Interface edits in a nanobody designed against Arabidopsis PI4KG6

The binder covers a surface of Arabidopsis thaliana phosphatidylinositol 4-kinase gamma 6 (PI4KG6) where loops meet helices and strands, and where hydrophobic side chains lie among charged ones. All structures and effects described here are unverified predictions from a structural model.

Target sequence, possibly a single domain: GVEPIPVNGGLGGAYYFRDEKGQSVAIVKPTDEEPFAPNNPKGFVGKALGQPGLKPSVRVGETGFREVAAYLLDYDHFANVPPTALVKITHSVFNVNDGMDGNKSREKKKLVSSKIASFQKFVPHDFDASDHGTSSFPVASVHRIGILDIRILNTDRHGGNLLVKKLDDGGVGRFGQVELIPIDHGLCLPETLEDPYFEWIHWPQASIPFSEEELDYIQSLDPVKDCEMLRRELPMIREACLRVLVLCTVFLKEAAVFGLCLAEIGEMMTREFRAGEEEPSELEMLCIEAKRLTTEQDVLSP

Starting nanobody: EVQLVESGGGLVQPGGSLTLSCAASGFTVSEDYLAWYRQAPGKKRELVAAIYSGGSTVYMDSVKGRFTISRDNAKNSVYLQMNSLRAEDTAVYYCAAGYSWTSLYEEGFDYWGQGTLVTVSS

Numbering is sequential along each chain and follows no antibody scheme. Initially, binder CDR1 faces target Arg59, Met236 and Arg238, and CDR2 rests on target Pro235 and Met236. In CDR3, binder Trp101 lies against target Glu62, Phe65, Leu86, Ile116 and Met236. Each mutant derives from the parent sequence, the best binder up to that point.

1. Met60Ala shortens a framework residue that has no stable target contact. Our model estimates that it diminishes binding, and it is dropped. Ala60 makes no contact either, but binder Asp32 loses its salt bridges to target Arg59 and Arg238, suggesting an indirect shift in CDR1.

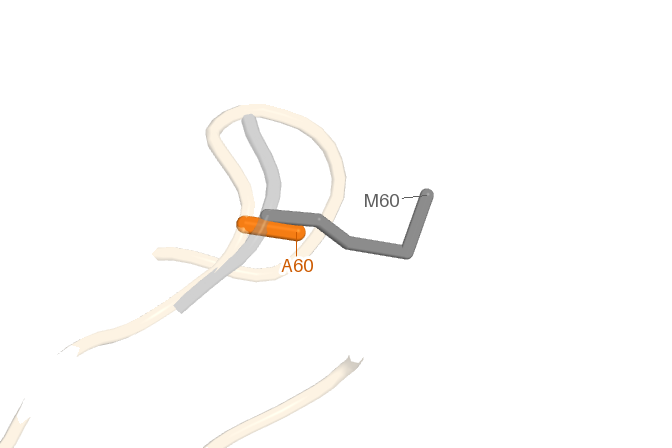
Met60Ala, with the old side chain gray and the new one orange; target residues, blue in close-ups, are here too distant to draw. The close-ups each come from a single predicted structure, whose polar contacts are dashed; the text counts only contacts that most of the models share.

2. Val29Phe+Ala50Gly+Glu107Gln alters a residue in each CDR, none steadily touching the target. Here, predicted binding gets far worse, and the edits are discarded. The binder cannot be placed reliably, so neither a contact nor a single edit can be blamed.

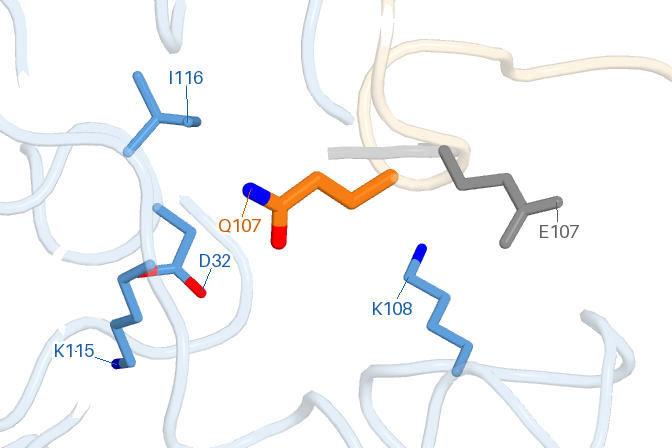
Glu107Gln with target Asp32, Lys108, Lys115 and Ile116, the old binder overlaid on the new pose.

3. Glu31Asp shortens a CDR1 residue whose backbone hydrogen-bonds to target Arg238. Modelled binding deteriorates, and the parent sequence stands. Asp31 keeps the bond, but other contacts rearrange. Binder Thr102 loses its packing against target Thr31 and Ile116, which may outweigh gains elsewhere.

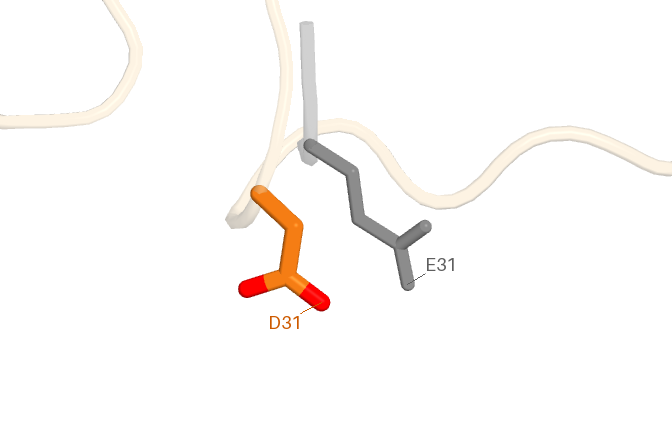
Glu31Asp, with no target residue near enough to draw.

4. Glu106Lys reverses the charge of a CDR3 residue that rests on target Ile116 and hydrogen-bonds to its backbone. Our model estimates greatly diminished binding, and the edit is dropped. No dependable pose emerges. Repulsion from nearby target lysines, such as Lys115, is a possible cause.

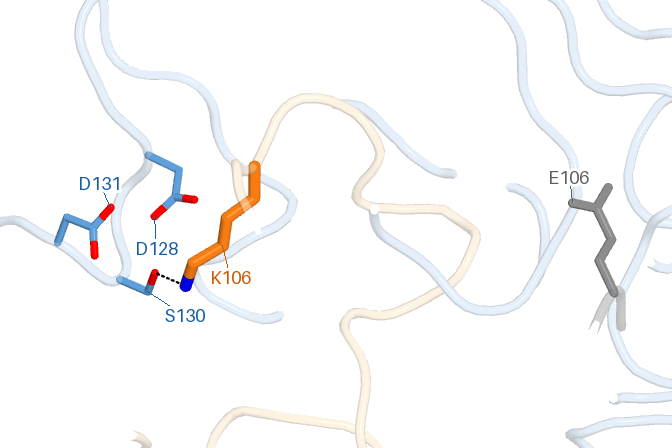
Glu106Lys with target Asp128, Ser130 and Asp131, the old binder overlaid on the new pose.

5. Ala50Gly+Glu106Tyr changes a noncontacting CDR2 residue and the glutamate beside target Ile116. For this pair, predicted binding stays about where it was, and the parent sequence is kept. Tyr106 retains the bond to the target Ile116 backbone and leans on target Lys115, apparently trading one packing partner for another.

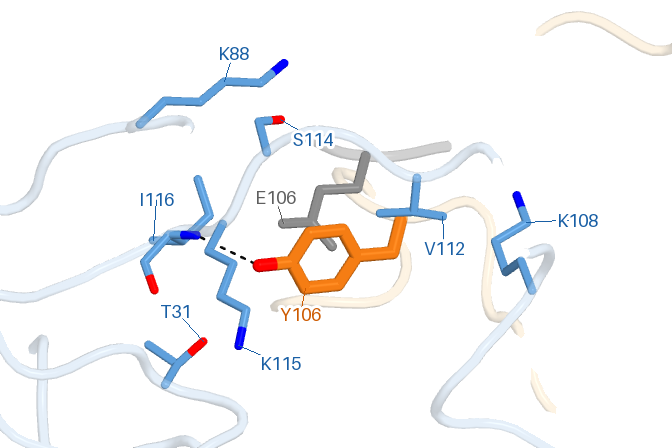
Glu106Tyr with target Thr31, Lys88, Lys108, Val112, Ser114, Lys115 and Ile116.

6. Asp32Asn+Glu106Tyr replaces the CDR1 aspartate that bridges target Arg59 and Arg238, along with the glutamate on target Ile116. Computed binding improves, and this becomes the parent sequence. Asn32 only grazes the arginines. Tyr106, however, lies against target Asp32, Leu49, Lys115 and Ile116, and hydrogen-bonds to target Thr31 and the Ile116 backbone. Its broad ring and hydroxyl may offset the lost salt bridges, although neither edit is tested alone.

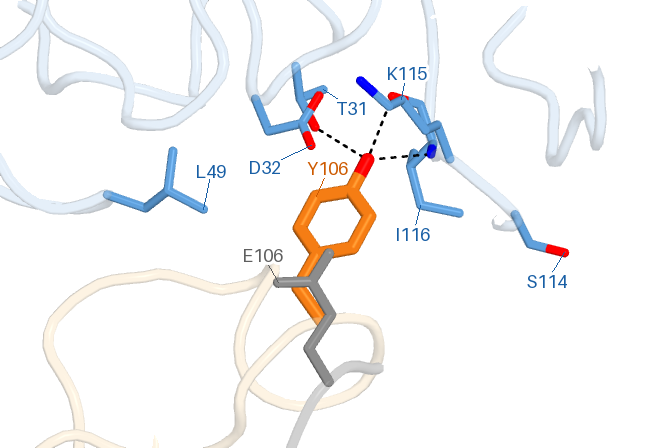
Glu106Tyr with target Thr31, Asp32, Leu49, Ser114, Lys115 and Ile116, the old binder overlaid on the new pose.

7. Asn32Asp+Ala50Gly+Leu104Phe changes the asparagine grazing the target arginines, plus CDR2 and CDR3 residues without stable contacts. Our model estimates that this boosts binding, and all three edits are carried forward. Binder Asp32 regains its salt bridges to target Arg59 and Arg238, a plausible benefit. Yet only Phe104 distinguishes this mutant from mutant 5, which suggests that it contributes too. Contacts do not explain how, since Phe104, like Gly50, makes no steady ones.

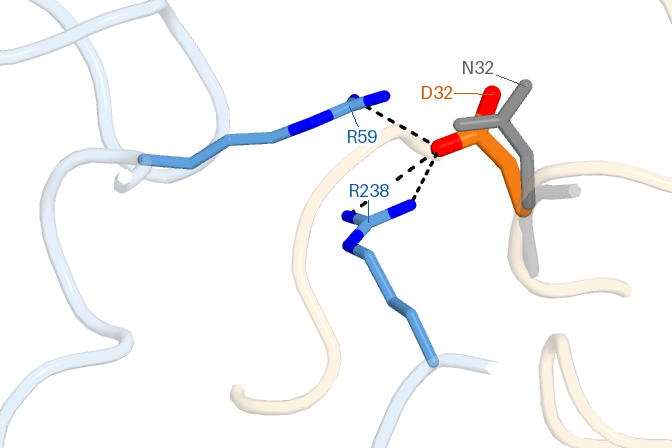
Asn32Asp with target Arg59 and Arg238.

8. Asp32Trp+Thr102His+Asp110Tyr replaces the salt-bridging aspartate, a CDR3 threonine that brushes target Thr31, Leu49 and Gly61, and a noncontacting CDR3 aspartate. With these edits, predicted binding gets far worse, and none is kept. The pose is too uncertain to read. Added bulk or lost negative charge could be responsible.

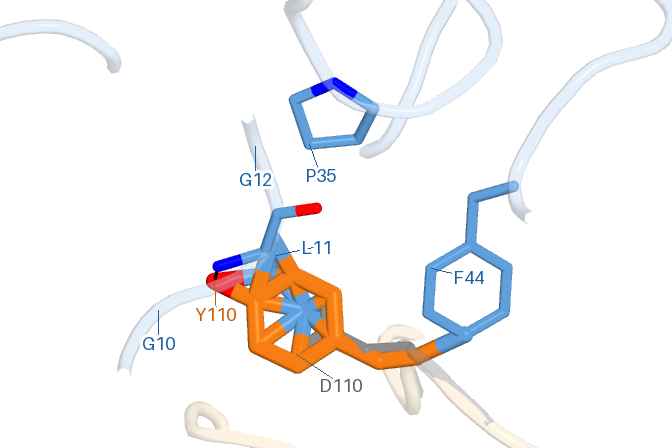
Asp110Tyr with target Gly10, Leu11, Gly12, Pro35 and Phe44, the old binder overlaid on the new pose.

9. Glu31Asp+Asp32Asn+Phe104Leu alters both CDR1 acids at the target arginines and the noncontacting phenylalanine. Modelled binding remains comparable, so the parent sequence stands. Asp31 keeps its backbone bond to target Arg238, while Asn32 gives up the salt bridges. New interactions may compensate: binder Ser53 hydrogen-bonds to the backbone of target Met236 and Ile237, and binder Glu107 pairs with target Lys110.

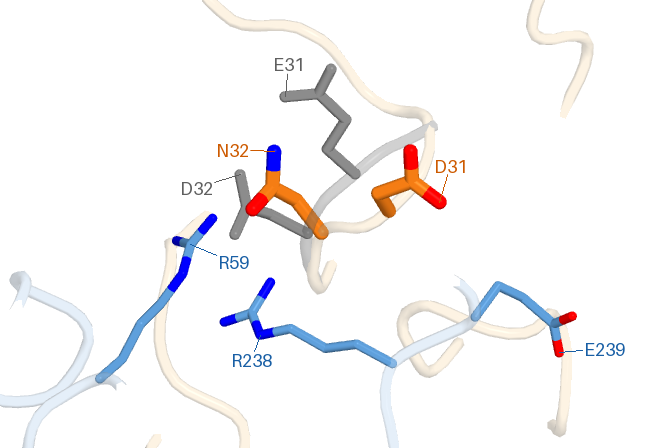
Glu31Asp+Asp32Asn with target Arg59, Arg238 and Glu239.

10. Met60Ala+Ser103Ala+Phe104Leu changes framework and CDR3 residues that lack stable contacts. Our model estimates essentially unchanged binding, and the edits are set aside. The replacements make no steady contacts either. Binder Ser56 leaves target Pro235, and binder Tyr106 loses its bond to target Thr31, suggesting that neither interaction is essential.

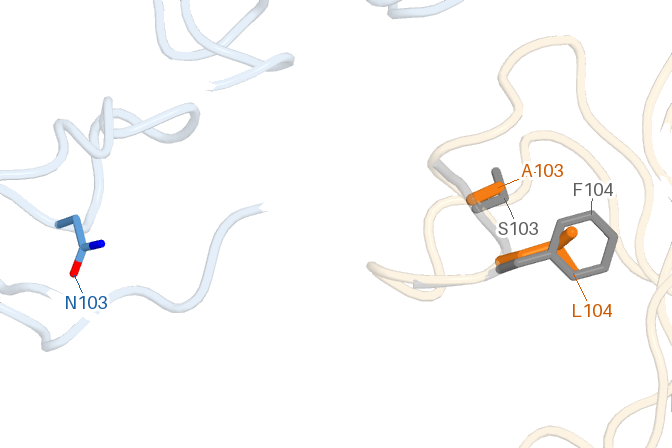
Ser103Ala+Phe104Leu with target Asn103.

11. Val58Thr+Met60Ala+Phe104Leu again alters noncontacting residues, now including one in CDR2. For this combination, predicted binding stays about level, and the parent sequence is retained. The new side chains remain off the interface. Binder Tyr106 gains target Leu111 but loses its bond to target Thr31, and like charges approach across the interface, apparently with little net effect.

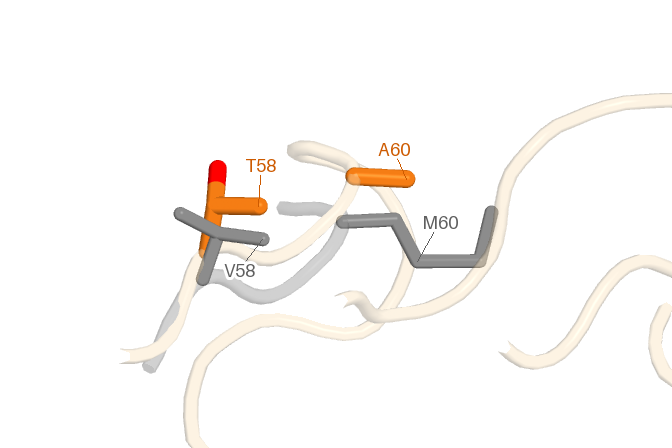
Val58Thr+Met60Ala, with no target residue near enough to draw.

12. Glu31Asp+Met60Ala shortens the residue whose backbone bonds to target Arg238, together with the noncontacting framework methionine. Computed binding remains comparable, and the pair is not adopted. Asp31 preserves the bond, and Ala60 stays out of contact. Each edit alone is unfavorable in the starting design, so their effects seem to depend on the surrounding sequence.

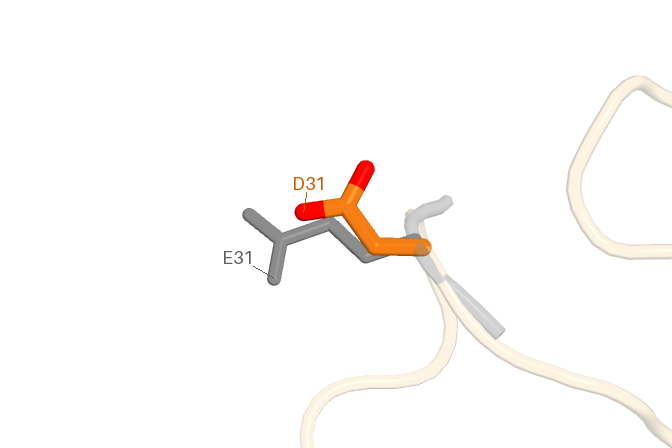
Glu31Asp, with no target residue within drawing distance.

13. Glu31Asp+Asp32Asn+Met60Ala+Ser103Ala changes the CDR1 acids engaging target Arg59 and Arg238, plus two noncontacting residues. Our model estimates a slight boost in binding, and this becomes the parent sequence. Asp31 now nestles against target Arg238 and Glu239 and hydrogen-bonds to the backbone of target Glu239 and Ala240. Asn32 hydrogen-bonds to target Arg59. These short polar side chains may make up for the salt bridges, but mutant 9 has both without a gain, so the credit belongs to the whole combination.

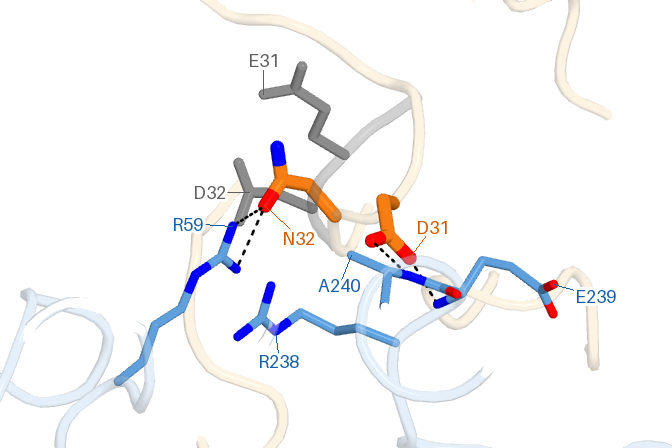
Glu31Asp+Asp32Asn with target Arg59, Arg238, Glu239 and Ala240.

14. Val58Ile+Ala103Ser alters CDR2 and CDR3 residues with no lasting target contact. In this case, predicted binding stays about where it was, and the parent sequence is kept. Neither replacement engages the target, which probably explains the tolerance.

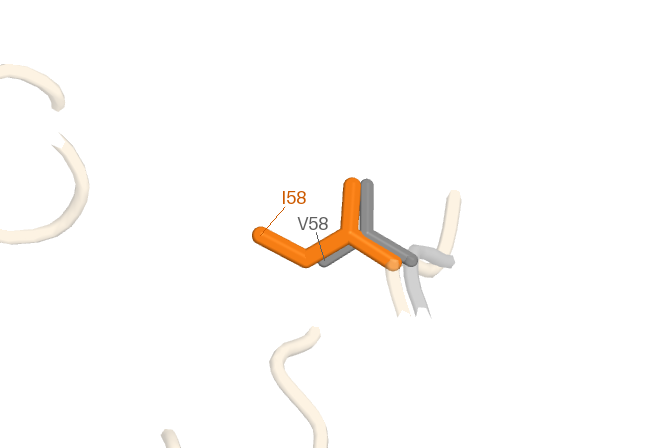
Val58Ile, with no target residue near enough to draw.

The best design overall is mutant 13, which carries Glu31Asp+Asp32Asn+Ala50Gly+Met60Ala+Ser103Ala+Leu104Phe+Glu106Tyr relative to the start. It is predicted to bind far better than the starting design, and its interface is modelled with moderate confidence.

Final nanobody: EVQLVESGGGLVQPGGSLTLSCAASGFTVSDNYLAWYRQAPGKKRELVAGIYSGGSTVYADSVKGRFTISRDNAKNSVYLQMNSLRAEDTAVYYCAAGYSWTAFYYEGFDYWGQGTLVTVSS

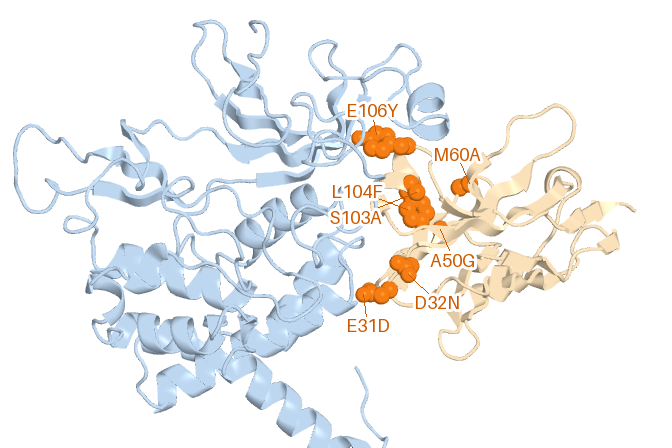
The final complex, with the target pale blue, the binder pale orange, and side chains that differ from the start as orange spheres.

Against this target, the predictions favor an aromatic CDR3. Binder Trp101 covers the hydrophobic patch of target Phe65, Leu86, Ile116 and Met236, while binder Tyr105 and Tyr106 meet target Ile116. Position 106 suits a side chain that can both pack and hydrogen-bond to the target backbone, although tyrosine accompanies a gain only in some combinations. Binder Tyr33 and Tyr52 cover the target loop around Met236, and binder Tyr99 lies on target Gly50 and Arg59. Apart from Tyr106, these aromatic positions are never edited, so their importance is inferred from contacts alone.

At binder positions 31 and 32, the predictions favor short acidic or amide side chains facing target Arg59 and the Arg238 to Ala240 segment, with salt bridges optional. They disfavor lysine at binder position 106 and the combinations that put bulky rings at position 29 or at positions 32, 102 and 110. Edits away from the interface are often tolerated, but their predicted effects depend on the rest of the binder.